User: A phenylalanine sits in a loop at this site on SsgA, a Streptomyces sporulation and cell division protein. What does a minibinder need to fit around it?

Target sequence: MTCRTLVRLVQDQEYPQATTDLRYDSAEPFSVGLEFNVGSDRSVEWTFGRELLVSGLRRLSGFGDVQIWPSRIRGAELVFISLHSGDSTDLVAAPAIVIKAFLERTLAVVPLGEETRYLDMQSATARLLNET

Starting binder: MSISKKKIEKAKKKILEEIDKFEKSNNGGEEAKEFKKAFKDFLKGKISREEVEEAATDFLQKFARKYGKHSTKPHKDAMEIIKLFFALLNLLK

Computed backbone of the complex, before any changes:
Amino acid sequence: MTCRTLVRLVQDQEYPQATTDLRYDSAEPFSVGLEFNVGSDRSVEWTFGRELLVSGLRRLSGFGDVQIWPSRIRGAELVFISLHSGDSTDLVAAPAIVIKAFLERTLAVVPLGEETRYLDMQSATARLLNET
Amino acid sequence: MSISKKKIEKAKKKILEEIDKFEKSNNGGEEAKEFKKAFKDFLKGKISREEVEEAATDFLQKFARKYGKHSTKPHKDAMEIIKLFFALLNLLK
């Protein structure tokens, strides 16, 4: 499942738009994918927990490389995503309504707390027991 | 009928081996160390099934929050460990 949207990159008082893909695969039910600058040679892809994005809609969330928090600026409801990698940090602002709609679609496919039901258990059992 | 006790013990060892490989192969294996401790505690009966399931979920989410840019392999390796873990839990029913 892929949802394409425009987000704002926060860069030295400039907020250029970037084409961004939000991805969810029920075979990896705990994770969401985020790819910035889709279609350019500077495209950047991140994978992180779906629950982090859910929590980030309500309050500052995340430890380590990814932080997500809600904000209201001039009446606009936004979700900020901070992505730290080595010496660089990318800061992205996305419309909260887009993030909410994406998450609602993922939750309709795989509800929170039911993610393990969507794992390929037959194949995993064979691998665990060395049965291929 | 049921899976033999010998096969279940082998499965437990395989999961521990995969966690150890993940720690050696991936920067930021600290999340794997926390899950490994919880898994061992569960096998000793020190924590409940529900508690170790939460630790497994936390491992995957904490790792995903720490690592990701141009590479999906560390996330796939972490997911594999979690899939094997839940397969084991199904065998222990």

Expert: Every structure here is computed, and every verdict on binding comes from a prediction rather than a measurement. That phenylalanine is the target's Phe30, which meets the binder's third helix. Each round mutates the reference, meaning the best design so far, and is compared with it.

User: What does Gln61Lys do in that third helix?

Expert: It gives a predicted gain and becomes the reference. Gln61 lies against the target's Glu51 and hydrogen-bonds to it, whereas the lysine rests on Phe30. Its long hydrocarbon stem may suit the aromatic ring; no salt bridge to Glu51 appears.

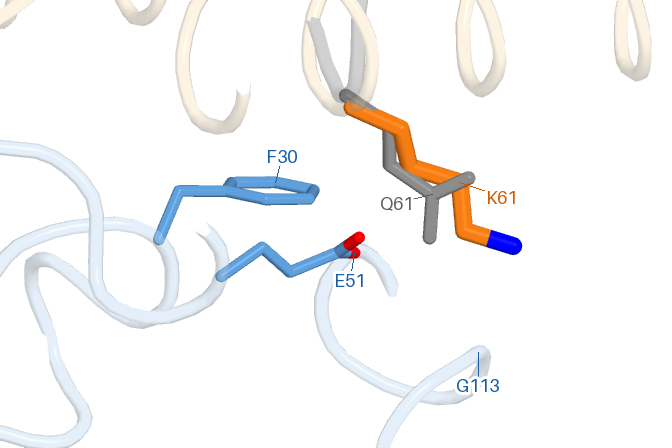
Gln61Lys near Phe30 and Glu51, with the old binder overlaid on the new pose, the old side chain gray, the new one orange and target residues blue. Dashes in these pictures mark polar contacts in a single prediction; the description keeps to bonds found in a majority of the models.

User: What about His75Tyr/Leu84Pro, in the fourth helix?

Expert: The predicted loss is large, so the reference stays. Beforehand, His75 touches the target's Thr47, and Leu84 its Arg127 and Leu128. The mutant cannot be placed reliably, leaving its contacts unknown. Proline tends to break helices, which makes it the likelier culprit, but neither mutation is tested alone.

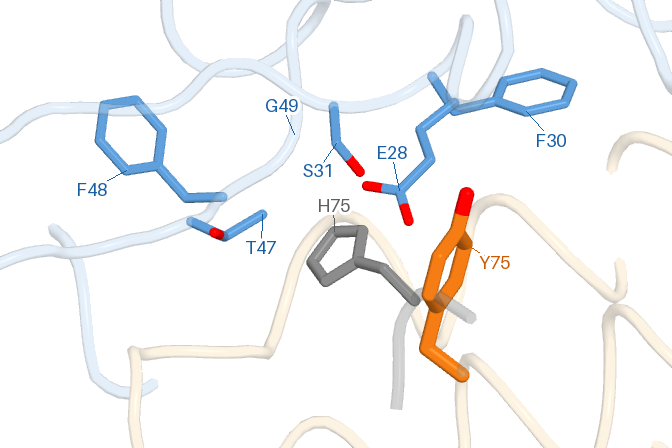
His75Tyr among the target's Phe30, Ser31, Thr47 and Phe48.

User: And Lys69Arg, in the loop between those helices?

Expert: Predicted binding is essentially unchanged, and the lysine stays. Both residues form a backbone hydrogen bond with Thr47, on a target strand. Arginine lacks the lysine's salt bridge to the target's Asp65, which suggests that this charge pair contributes little.

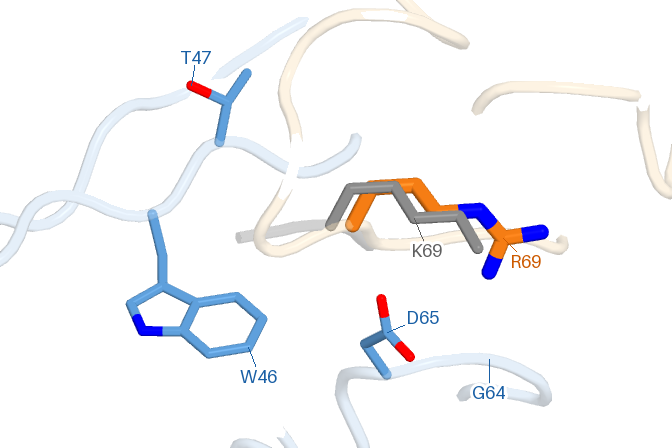
Lys69Arg beside the target's Trp46, Thr47 and Asp65.

User: How does Lys66Glu/Leu84Ala fare?

Expert: It comes out as a predicted loss and is dropped. In the third helix, Glu66 settles against the target's Phe63 and bonds to Gly64 through the backbone, where lysine only grazes them. Ala84, however, gives up the target's Arg127 and hardly reaches Leu128. Among other shifts, the binder's Lys69 loses its backbone bond to Thr47. Reduced hydrophobic packing at position 84 is a plausible cause, though the two mutations cannot be separated.

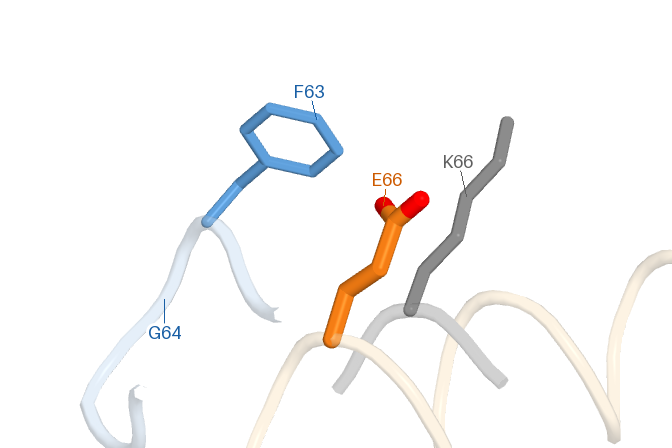
Lys66Glu next to the target's Phe63 and Gly64.

User: What happens with Lys69Ser?

Expert: A large predicted gain makes this the new reference. Serine gives up the Asp65 salt bridge and keeps the backbone bond to Thr47. New backbone hydrogen bonds join the binder's Ala64 to the target's Leu52 and the binder's Tyr67 to the target's Gly49, and Tyr67 also leans on Phe63. Arginine loses the same salt bridge without benefit, so the inference is that a short, uncharged side chain lets this stretch lie closer along the target's backbone.

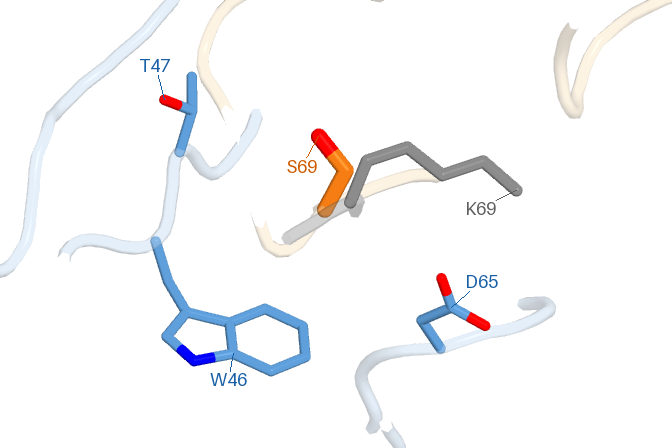
Lys69Ser with the target's Trp46, Thr47 and Asp65.

User: What comes of Glu80Phe, in the fourth helix?

Expert: It brings a large predicted loss and is discarded. Glu80 both lies against the target's Arg127 and forms a salt bridge with it. Phenylalanine still touches the arginine but cannot balance its charge. The binder's Leu84 also parts from Arg127, and its Phe86 from the target's Leu119. This charge pairing seems to matter much more than the one at Asp65.

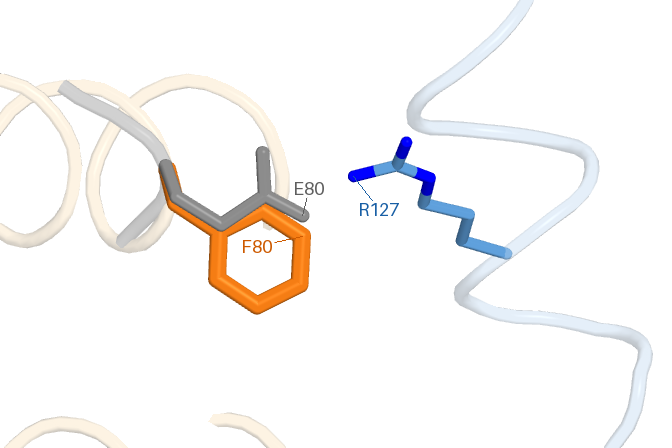
Glu80Phe facing the target's Arg127.

User: And His70Pro/His75Phe together?

Expert: The pair yields a predicted gain, and both are carried forward. In the binder's loop, His70 touches the target's Val44 and Trp46, while proline keeps only Trp46. Phe75 retains the histidine's contacts with the target's Ser31, Thr47 and Phe48, and replaces a hydrogen bond to the Gly49 backbone with packing. Proline may steady the loop and the nonpolar ring may fit this surface better, but neither can take sole credit.

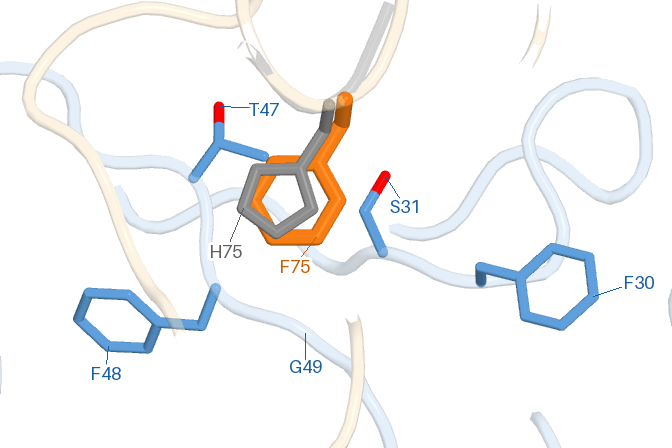
His75Phe amid the target's Ser31, Thr47, Phe48 and Gly49.

User: Over in the first helix, what does Ala11Gln do?

Expert: The result is a predicted loss, so alanine remains. Either residue touches the target's Leu128, but with glutamine the binder's Lys14 and Ile15 come away from that leucine. Contacts appear elsewhere, including a hydrogen bond from the binder's Lys7 to the target's Glu131 backbone, without making up the difference. The longer side chain may prop the helices apart.

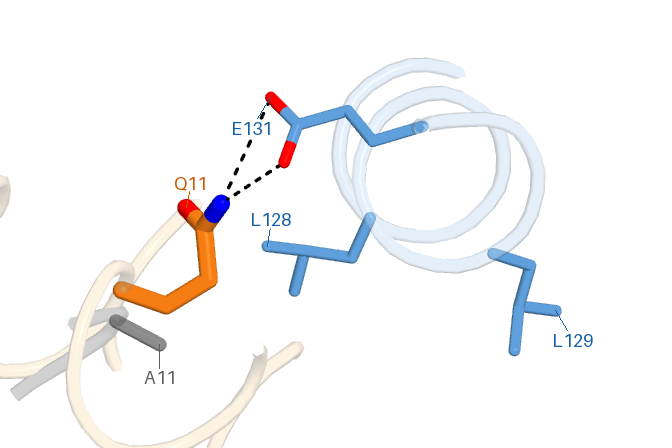
Ala11Gln near the target's Leu128, Leu129 and Glu131.

User: How about Lys10Arg, next door?

Expert: The prediction is level, and the reference stands. Neither side chain makes a lasting contact with the target, so exchanging one positive residue for another probably goes unnoticed at the interface.

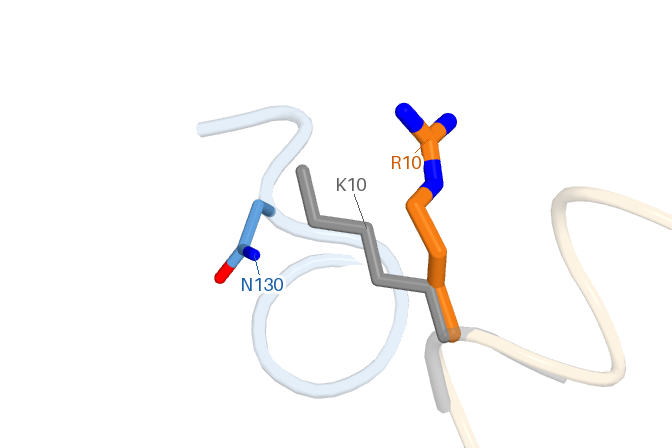
Lys10Arg with the target's Asn130.

User: What is the effect of Arg65Lys/Phe86Leu?

Expert: Neither a gain nor a loss is predicted, and the pair is not kept. In the third helix, Lys65 lies against the target's Glu51 just as arginine does. In the fourth, Leu86 keeps the phenylalanine's contact with the target's Met121 but no longer reaches Thr116. A smaller hydrophobic residue appears adequate there, at least in this combination.

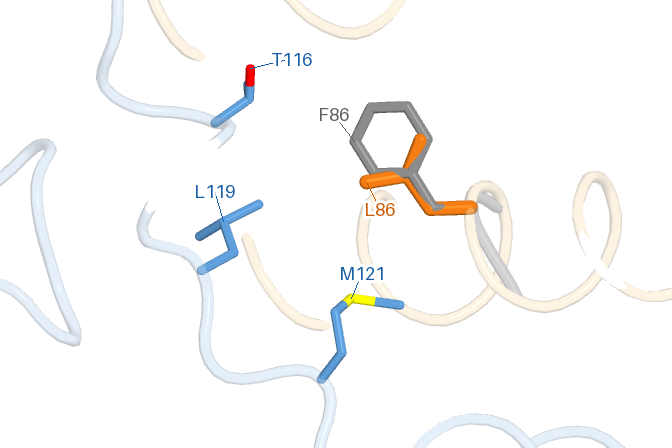
Phe86Leu beside the target's Thr116, Leu119 and Met121.

User: And Leu84Phe?

Expert: Predicted binding holds steady, so leucine stays. The ring covers the same target residues, Arg127 and Leu128. Given the losses in the rounds containing alanine or proline here, the position may need a sizeable hydrophobic residue that suits a helix, with no reward for extra bulk.

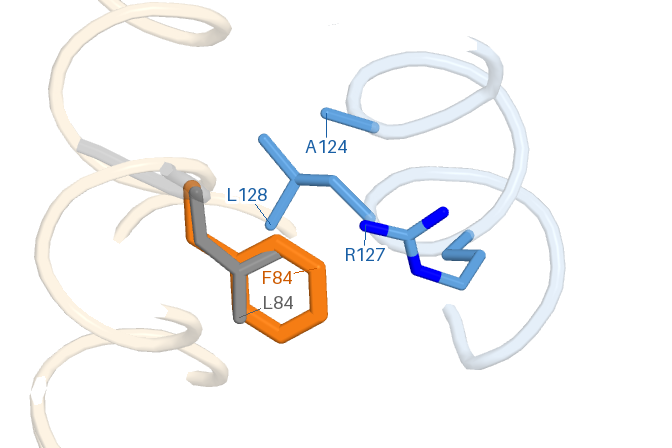
Leu84Phe alongside the target's Ala124, Arg127 and Leu128.

User: Where does Leu60Met/Thr72Pro land?

Expert: It lands about even with the reference in the prediction and is set aside. Methionine takes over the leucine's contact from the third helix to the target's Phe30, while position 72 only brushes the target's Thr47 with either residue. Proline may be tolerated because it sits near the start of the fourth helix, where its missing backbone hydrogen costs little.

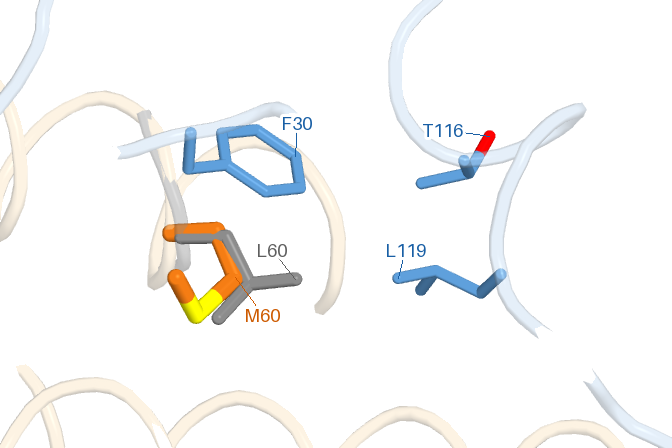
Leu60Met near the target's Phe30, Thr116 and Leu119.

User: What about Lys66Asn/Thr72Pro?

Expert: No real change is predicted, and neither mutation is adopted. Like the lysine, Asn66 rests on the target's Phe63 and shares a backbone hydrogen bond with it, and Pro72 again just skims Thr47. A bond between backbones needs no particular side chain, which may explain the tolerance.

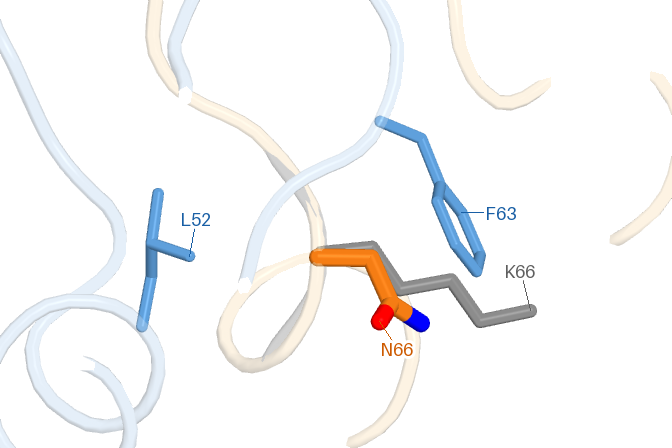
Lys66Asn by the target's Leu52 and Phe63.

User: How does Leu60Ser/Glu80Asp turn out?

Expert: This pair suffers a large predicted loss and is rejected. Ser60 still touches the target's Phe30, though serine offers far less nonpolar surface than leucine. Asp80 keeps the salt bridge to Arg127 but loses the glutamate's packing against it. The salt bridge from the binder's Lys76 to the target's Glu28 also disappears. Either shortened side chain, or both, could be responsible.

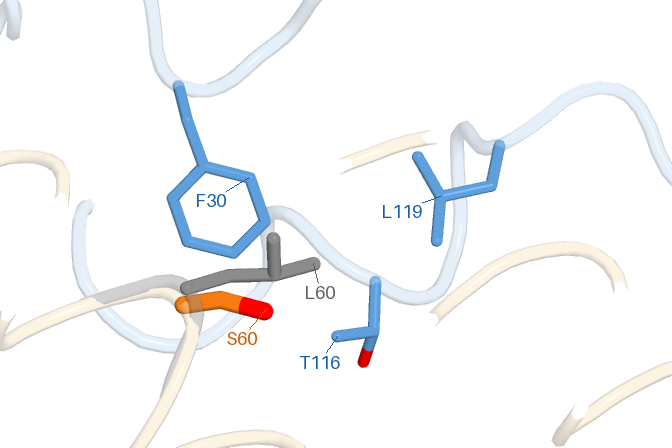
Leu60Ser with the target's Phe30, Thr116 and Leu119.

User: What does Arg65Lys do by itself?

Expert: Alone it is predicted to be neutral, and arginine is retained. Both residues lie against the target's Glu51, and their shared positive charge and long stems probably make them interchangeable here.

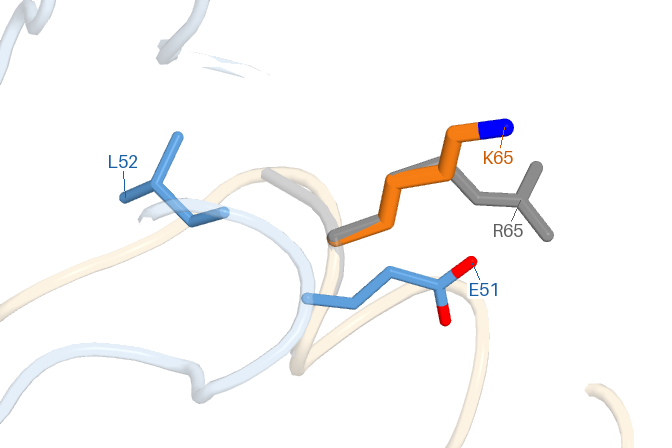
Arg65Lys next to the target's Glu51 and Leu52.

User: And Leu60Met/Arg65Lys?

Expert: Modelled binding stays about the same, leaving the reference in place. Met60 preserves the contact with the target's Phe30, and Lys65 the one with Glu51. Some packing elsewhere slips, including the binder's Thr57 on the target's Thr116, at no evident cost. Methionine again looks like a workable substitute for leucine.

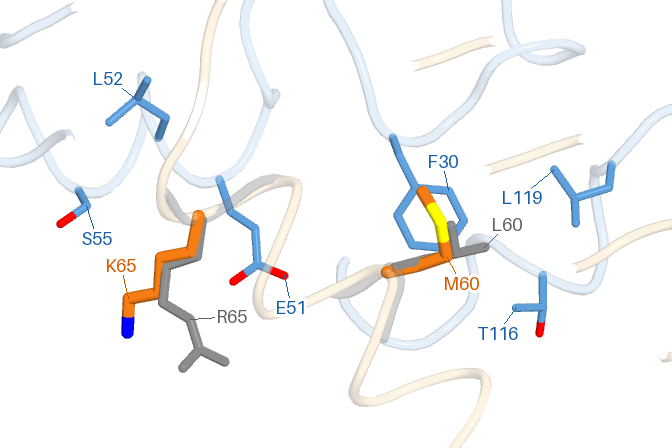
Leu60Met/Arg65Lys with the target's Phe30, Glu51, Leu52 and Thr116.

User: Which design is best overall?

Expert: The one carrying Gln61Lys/Lys69Ser/His70Pro/His75Phe, which shows a large predicted gain over the start and has a confidently modelled interface.

Final binder: MSISKKKIEKAKKKILEEIDKFEKSNNGGEEAKEFKKAFKDFLKGKISREEVEEAATDFLKKFARKYGSPSTKPFKDAMEIIKLFFALLNLLK

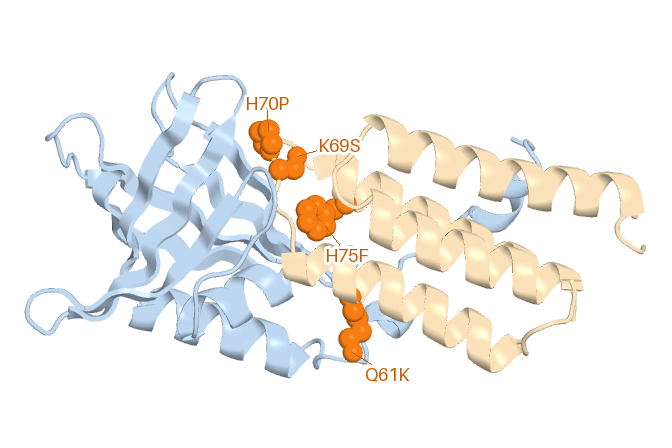
The whole final complex, with the target pale blue, the binder pale orange and side chains that differ from the start as orange spheres.

User: So what does this target want from a binder?

Expert: The predictions favor a binder whose residues 64 to 69 bond, backbone to backbone, with the target's Thr47, Gly49, Leu52 and Phe63. At binder position 69 they prefer a small serine to lysine or arginine. Nearby, they favor Pro70 and Phe75 as a pair, resting on the target strand from Trp46 to Gly49. Around the target's Phe30, lysine beats glutamine at binder position 61, and leucine or methionine serves at 60.

Against the target's last helix, they favor the binder's Glu80 paired with Arg127, a bulky hydrophobic residue at 84 over Leu128, and a small alanine at 11. A hydrophobic residue at binder position 86 covers the target's Met121, while positions 10, 65, 66 and 72 accept some substitution without benefit.

Within the binder, the predictions argue against glutamine at 11 and against trading the charge at 80 for an aromatic ring. Less certainly, since these mutations come in pairs, they also disfavor proline or alanine at 84 and shortened side chains at 60 and 80.